# Editing a nanobody against a TetR family regulator

The starting design is a 125-residue nanobody modelled against a TetR family transcriptional regulator from Eubacteriales. It sits across a largely helical surface and the target's N-terminal tail. Every structure and outcome here comes from computation, with nothing measured in the lab.

Target sequence: MPKQTFFNLPAEKRKWILNVAVKEFAEQGYKGANISRMVQEAGIAKGSFYQYFEDKDDLYLYIVTIIAGKKLAVYEREKGRLEDLSLTGFLRMISHQMFRDFTENPELLRIGADFVQLEGEPVHQKIMKLYPDITSSFYVPFIEHEIGQGEISGKVNPRLLNFILISLGMYLSYYLKTTNAETIHEELIDQILDDMEYILKNGIYTDKGKSM

Starting nanobody: QVQLVESGGGSVQAGGSLRLSCAASGTFFFILARGWFRQAPGKEREGVAALLKHFGTTYYADSVKGRFTVSLDNAKNTVYLQMNSLKPEDTALYYCAAGSMGSPPIFDSDDINYWGQGTQVTVSA

Folding the sequences together gives this model.
């Protein structure tokens, strides 16, 4: 996390330095991002960078927590609405929030996509330790509530379904590349969500298929 | 539902000490930041101190650094603000806050998911 000296800067200066860093990570990826380019573009001395951050990983970690926090703020607001919001409704809401974030901040989406590809890297493990419950419990409150209401089968393992949904979300960008879409737009997102909802509500087998 | 309840406010002479408490009811998912804001009469609400969960990192406004200490009791789900060497300019309504943003601008009110009702701190000359 950034040193206190970074937060002592005027707010406009902090935002400018972060914007330069976000652009560098978005364009070059984590591995290709370069401190010397960042400081040159930000108009600061390289020594000033190290007064603000320990290293590149410290800055990258901070940017990823901003990206994750934007998504998790929506979750914290909405998880108290289990009576009003189904699992499929929550999936749709989160997906539309991600789409809005993409149109407003496409650099942040690119950083998020690059992060998924860093699995196995030390920096990826460091970030995942900050959010130990995200892979194990993100959807669980919605799943358990609907099991309790009888709307989802009691045979469903909530942790396994949560893992499936998290895993699909992490690799959604790879699926989109296979659709030959020139641009991601709201209608494409809604079509994908409709197809996912169909699978979740109906399964993949007809009555003929279920008879063995 | 999560509810934040502050306590420990009151009146004290300059140079004195107070300890504010913020108890949370209910379960937080993905809350990374706990902290304190204050609002003096006729002024905008400002960030005072913050603690980032899992990092162990604390941040302070320059006006309180070295005098105030923020801490978390995980077992009681309670955040404390130890205020030492209090000054008349510390007089304000103190709010506890909780947010899912891991950003140090947790003093930005847009990043806060839950607010307490506030507890008054008055420091006389």
């Amino acid at each position: 996390m950034p040193k206190q000296t970074f937060f002592n800067l005027p707010a406009e200066k902090r935002k400018w330095i972060l914007n330069v860093a976000v652009k560098e990570f978005a364009e070059q990826g984590y591995k290709g991002a370069n401190i010397s380019r960042m400081v040159q573009e930000a108009g600061i001395a390289k020594g000033s960078f190290y007064q603000y951050f320990e290293d590149k990983d410290d800055l990258y970690l901070y940017i990823v927590t901003i990206i994750a926090g934007k998504k998790l703020a929506v979750y914290e607001r909405e998880k108290g609405r289990l009576e009003d919001l189904s699992l499929t409704g929550f999936l749709r809401m989160i997906s539309h929030q991600m789409f809005r974030d993409f149109t407003e901040n496409p650099e942040l989406l690119r950083i998020g996509a690059d992060f998924v590809q860093l699995e196995g890297e030390p920096v990826h493990q460091k970030i995942m330790k900050l959010y130990p419950d995200i892979t194990s419990s993100f959807y669980v409150p919605f799943i358990e509530h609907e099991i309790g209401q009888g709307e989802i089968s009691g045979k469903v393992n909530p942790r396994l379904l949560n893992f499936i949904l998290i895993s699909l979300g992490m690799y959604l960008s790879y699926y989109l590349k296979t659709t030959n879409a020139e641009t991601i737009h709201e209608e494409l997102i809604d079509q994908i969500l409709d197809d996912m909802e169909y699978i979740l509500k109906n399964g993949i087998y007809t009555d003929k298929g279920k008879s063995m | 539902q999560v509810q934040l309840v502050e306590s420990g406010g009151g009146s004290v002479q300059a140079g004195g000490s107070l300890r504010l408490s913020c108890a949370a009811s209910g379960t937080f998912f993905f809350i990374l930041a706990r902290g304190w804001f204050r609002q003096a009469p006729g002024k905008e609400r400002e960030g005072v101190a913050a603690l980032l969960k899992h990092f162990g990192t604390t941040y302070y406004a320059d006006s309180v650094k070295g005098r105030f200490t923020v801490s978390l009791d995980n077992a009681k789900n309670t955040v404390y603000l130890q205020m030492n060497s209090l000054k008349p300019e510390d007089t304000a309504l103190y709010y506890c806050a909780a947010g899912s943003m891991g950003s140090p601008p947790i003093f930005d009110s847009d990043d806060i998911n839950y607010w307490g009702q506030g507890t008054q701190v008055t420091v006389s000359a």

Residues are numbered sequentially along each chain, without an antibody numbering scheme. In CDR1, F29 and F30 rest against the helix carrying target Y75. CDR2 reaches the tail, where binder Y59 hydrogen-bonds to the backbone of target P2. CDR3 meets target F7, Y62, G69 and L72.

1. What does H to R at position 54 do in CDR2? It is predicted to be neutral, so the starting design remains the current lead. The histidine only grazes target L130 and P132, while arginine hydrogen-bonds to the L130 backbone and forms a salt bridge with target D133. Lost CDR3 contacts with target Y62 and K70 may offset these gains.

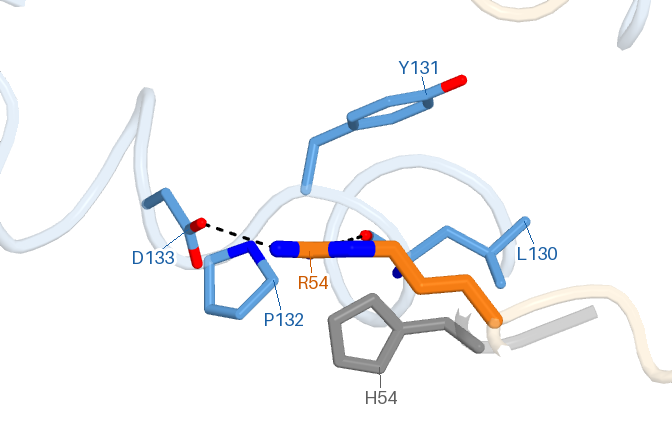
H to R at position 54 beside target L130, P132 and D133, with the old side chain gray, the new one orange and target residues blue. Throughout, dashed lines are the polar contacts of just the one model drawn; the description keeps to bonds found in a majority of the models.

2. How about F to S at position 30 in CDR1, with N to D at position 113 in CDR3? The design comes out about level in the prediction and is not kept. Serine gives up the ring's packing against target Y75, D133, I134 and F138, but adds a hydrogen bond to target E76, perhaps in compensation. Binder position 113 goes from marginal contact to none that lasts.

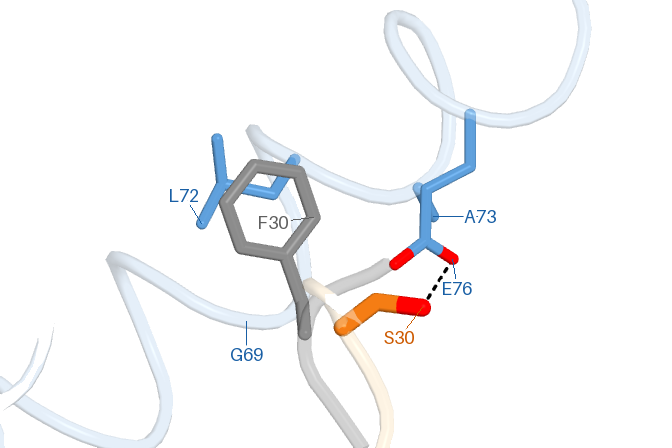
F to S at position 30 near target L72 and E76, with the old binder laid onto the new pose.

3. What follows from F to V at position 55 in CDR2? This design outperforms the start in silico and becomes the current lead. Phenylalanine lies against target M1, L61 and L130, whereas valine settles against K129 and L130. Binder L32 now also reaches target L130, and binder S100 gains a backbone hydrogen bond to target Y131. The smaller side chain may let neighboring loops sit closer.

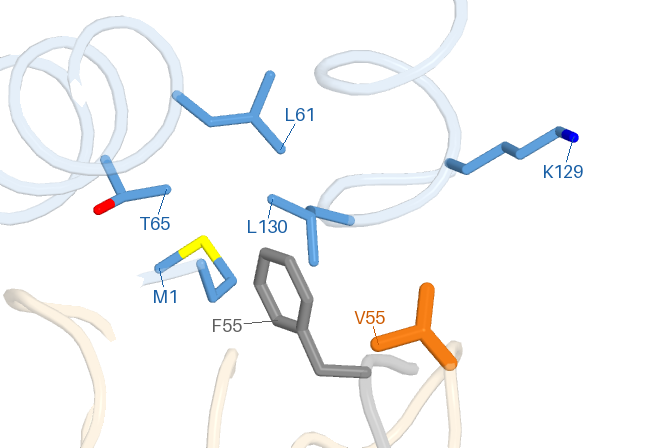
F to V at position 55 among target M1, L61, K129 and L130.

4. Does F to L at position 107 in CDR3 matter? The prediction is essentially unchanged, and F107 stays. Leucine keeps the contact with target F7 and drops the one with Q4, suggesting that a smaller hydrophobic group can serve here.

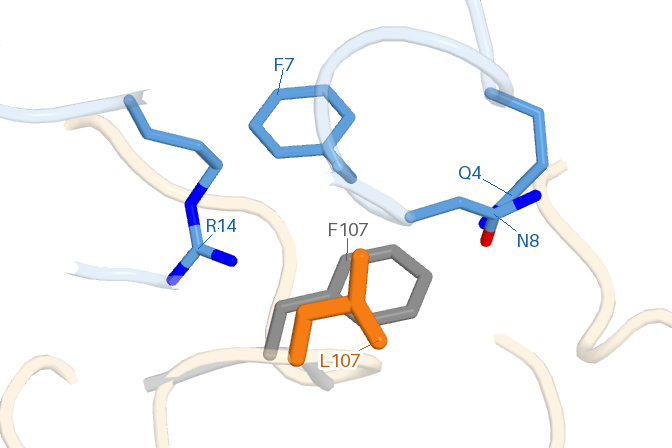
F to L at position 107 beside target Q4, F7 and R14.

5. What happens with Y to V at position 59 in CDR2, plus G to R at position 102 and F to P at position 107 in CDR3? The design comes out far behind in the prediction and is dropped. In the current lead, Y59 and F107 both hold the target's N-terminal region, while G102 skims target Y62, T65 and I66. The variant cannot be placed reliably, so its contacts are unknown and no single edit takes the blame.

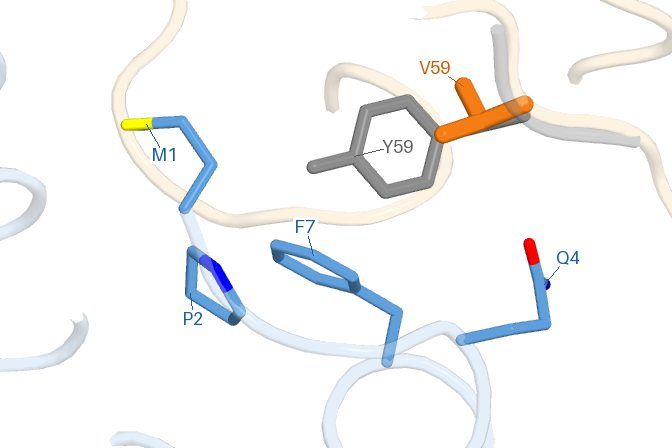
Y to V at position 59 near target P2, Q4 and F7, with the variant laid onto the earlier design's pose.

6. What about Y to R at position 59 alone? It is predicted to be strongly deleterious, and tyrosine stays. Y59 hydrogen-bonds to the target P2 backbone and leans on target F7, but with arginine no dependable binding arrangement emerges. A flexible, charged chain probably cannot replace a rigid ring tipped with a hydroxyl.

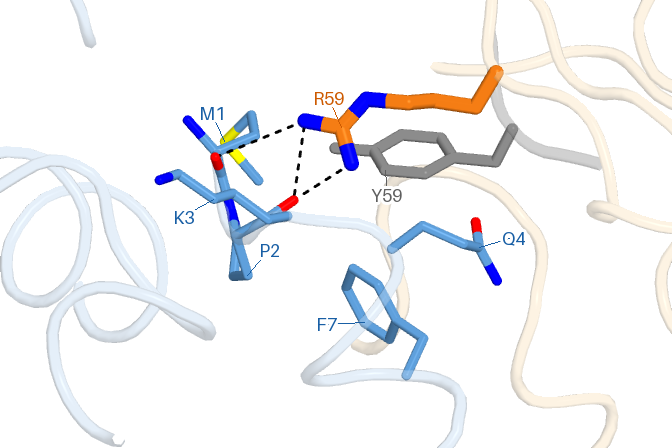
Y to R at position 59 with target P2, K3, Q4 and F7.

7. How does F to V at position 28 in CDR1 fare? It underperforms in silico and is set aside. F28 only brushes target E76 and valine makes no stable contact, so direct contacts hardly explain this. Binder F29, F30 and L32 lose packing against target P141, I134 and T65 respectively, even as CDR2 gains some. The ring may help shape CDR1.

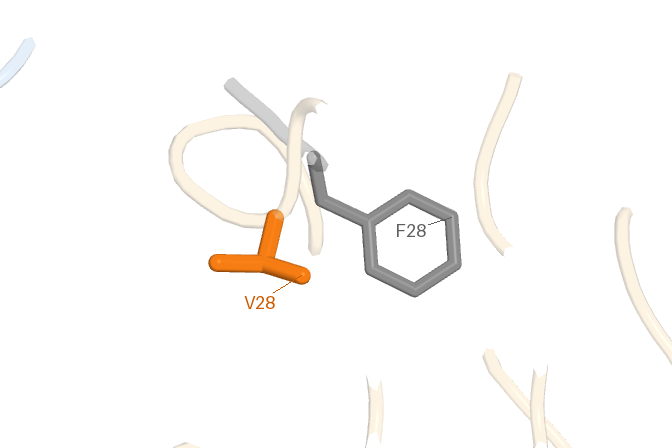
F to V at position 28, with no target residue close enough to be drawn.

8. What comes of F to S at position 29 in CDR1, with S to Y at position 100 in CDR3? The pair comes out ahead in the prediction, and both edits join the current lead. Y100 keeps serine's contact with target L72 and its backbone hydrogen bond to target Y131, while also covering G69, A73 and E76 on the target helix. Small glycine and alanine residues plausibly leave room for a broad ring. Binder G102 gains a backbone hydrogen bond to target T65, and position 29 lets go of target Y75 and P141. The two edits' contributions cannot be separated.

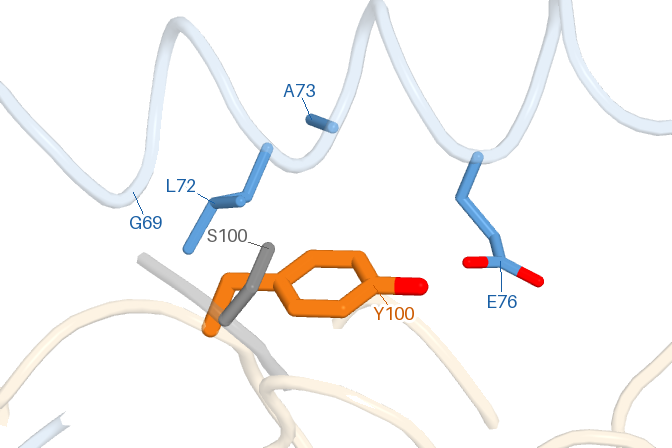
S to Y at position 100 against target G69, L72, A73 and E76.

9. What if F to G at position 30, H to N at position 54 and F to L at position 107 come together, one in each CDR? The combination is predicted to be deleterious and is not kept. Glycine has no side chain to cover target L72, Y75, I134 and F138. N54 trades packing against target P132 for a hydrogen bond to the L130 backbone, and L107 loses target Q4. Reduced packing overall is a plausible cause.

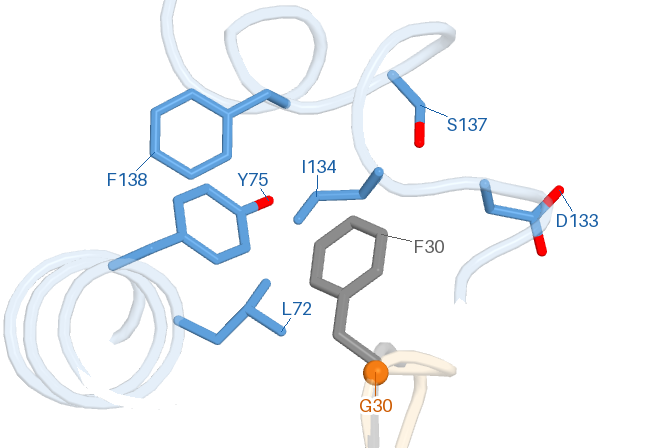
F to G at position 30 beside target L72, Y75, I134 and F138.

10. How do H to R at position 54 in CDR2 and G to L at position 102 in CDR3 combine? They underperform the current lead in silico, and the design is dropped. Arginine adds a hydrogen bond to the target L130 backbone. Leucine keeps its own backbone bond to target T65 and presses against M1, T65 and L130. These gains do not explain the result, though binder Y100 loses target G69, hinting at a displaced CDR3.

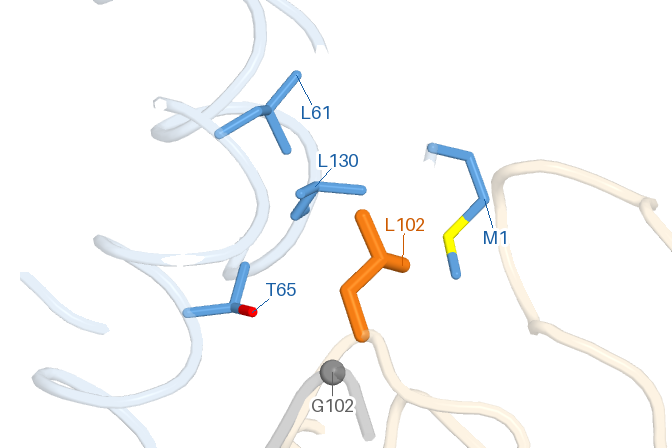
G to L at position 102 among target M1, T65 and L130.

11. What is the effect of Y to M at position 59 in CDR2, with Y to W at position 100 in CDR3? The design falls far behind in the prediction, so both tyrosines remain. No trustworthy model of the complex results. Methionine lacks a hydroxyl to offer target P2, and tryptophan may be too large for the surface around target G69 and L72. Either or both could be responsible.

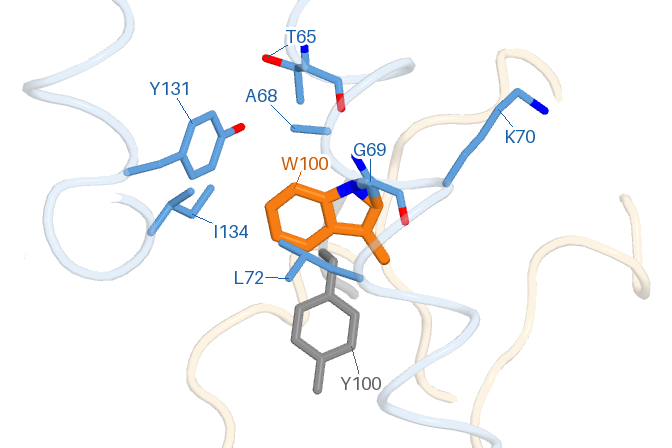
Y to W at position 100 with target G69, L72 and Y131.

12. What about H to R at position 54 and T to N at position 57 in CDR2, with M to G at position 101 in CDR3? Together they are predicted to be beneficial, and all three enter the current lead. R54 keeps histidine's contact with target P132 and adds packing and a hydrogen bond at target L130. N57 comes within grazing distance of target M1 and P2, while G101 gives up methionine's packing against target I66 and G69. Since R54 alone is neutral in the starting design, the gain may depend on its companions or on earlier edits.

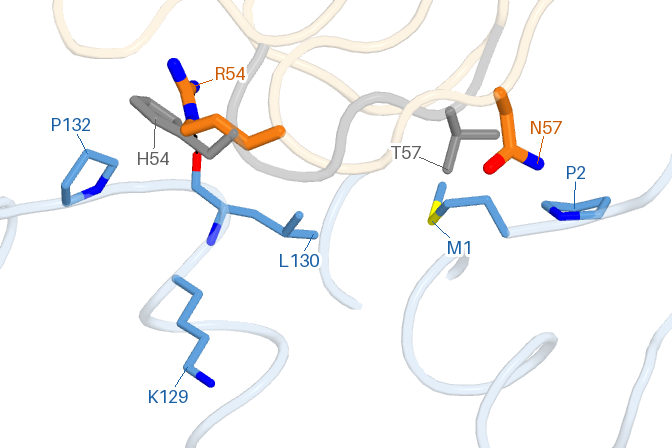
H to R at position 54 and T to N at position 57 near target M1, P2, L130 and P132.

13. How does G to V at position 102 in CDR3 turn out? It underperforms by a wide margin in silico and is discarded. Valine meets target Y62, T65 and I66, but the backbone hydrogen bond to T65 disappears, as does binder F30's contact with target I134. A branched side chain may prevent a loop shape that glycine allows.

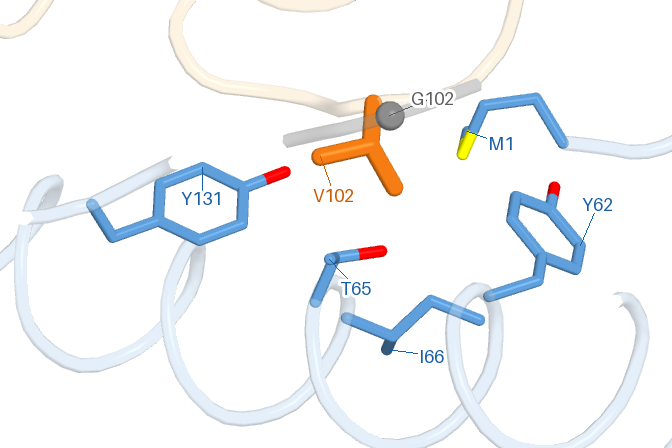
G to V at position 102 beside target Y62, T65 and I66.

14. What does G to L at position 102 do alone? It is predicted to be strongly deleterious, and glycine stays. Leucine touches target M1, Y62 and T65, but loses the backbone hydrogen bond to T65, while binder S103 loses its bond to target Y62. The added packing apparently cannot make up for a disturbed loop.

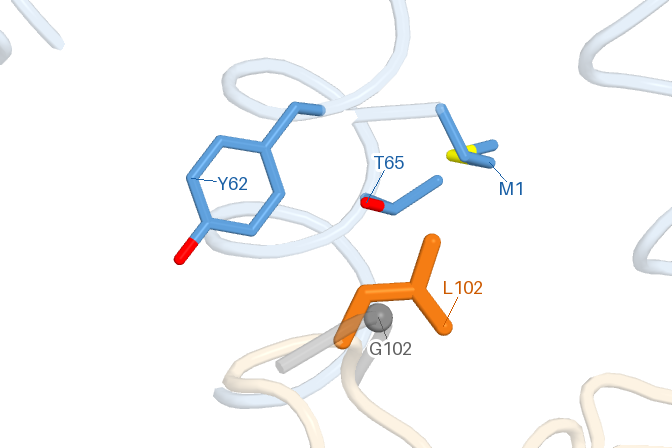
G to L at position 102 near target M1, Y62 and T65.

15. What results from F to L at position 30 in CDR1, with L to F at position 52 in CDR2? This design comes out behind in the prediction and is not carried forward. L30 keeps target L72 and Y75 but exchanges I134 for E76, a less natural partner for a hydrocarbon. F52 contacts target M1 just as leucine does. Binder Y100 also loses its backbone hydrogen bond to target Y131, and either edit could be the cause.

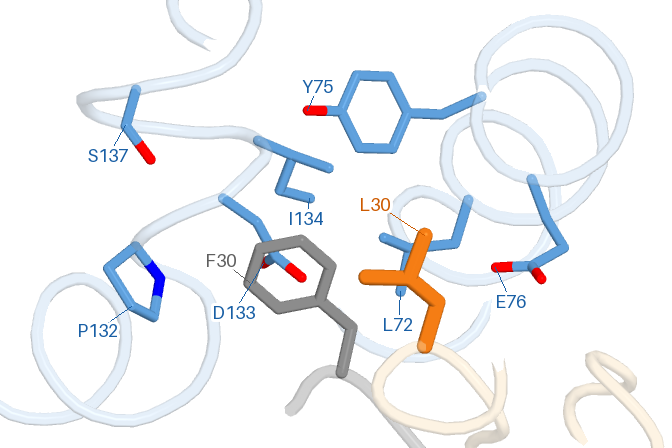
F to L at position 30 among target L72, Y75, E76 and I134.

16. How does G to L at position 102 fare alongside S to G at position 103 in CDR3? The pair underperforms in silico, leaving the current lead in place. The hydrogen bonds to target T65 and Y62 both vanish, and the new residues only skim that helix. Binder V55 and F107 also lose target M1 and Q4 respectively, suggesting a looser fit.

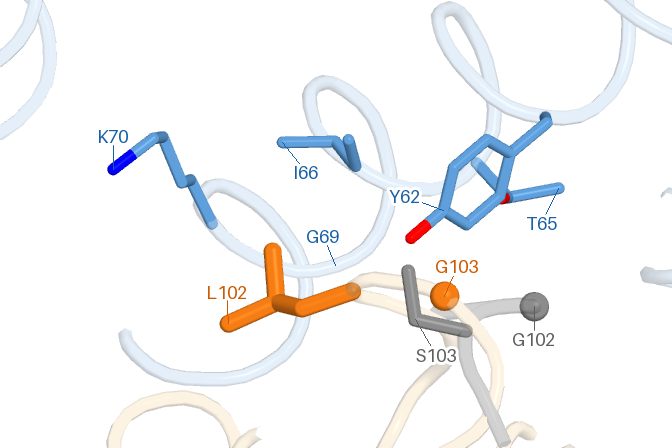
G to L at position 102 and S to G at position 103 near target Y62, T65 and I66, with the old binder laid onto the new pose.

The best overall is design 12, which comes out far ahead of the start in the prediction and has a confidently modelled interface. It differs from the start in carrying S29, R54, V55, N57, Y100 and G101.

Final nanobody: QVQLVESGGGSVQAGGSLRLSCAASGTFSFILARGWFRQAPGKEREGVAALLKRVGNTYYADSVKGRFTVSLDNAKNTVYLQMNSLKPEDTALYYCAAGYGGSPPIFDSDDINYWGQGTQVTVSA

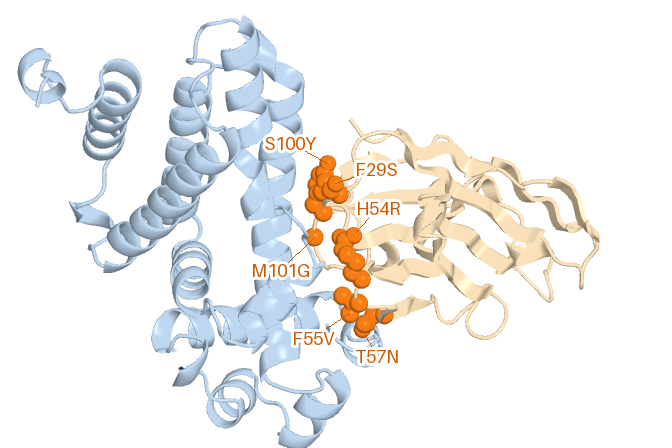
The whole final complex, with the target pale blue, the binder pale orange and side chains that differ from the start as orange spheres.

The predictions favor a binder that holds both the target's tail and its helices. At the tail, they favor tyrosine at binder position 59, hydrogen-bonding to target P2 and resting on Q4 and F7, supported by phenylalanine or leucine at binder position 107. On the helices, the favored design lays Y100 across target G69, L72 and A73, and F30 against target L72, Y75 and I134, although serine at 30 is tolerated in one pairing. Around target L130, it uses hydrophobic L32, a compact V55 and an R54 that reaches the target backbone.

The predictions also favor glycine at binder position 102 and serine at 103, which hydrogen-bond to target T65 and Y62. They argue against replacing Y59, adding bulk at 102 or trimming F28 to valine. Extra contacts alone do not ensure a better prediction here, and the fit of the loops appears to matter at least as much.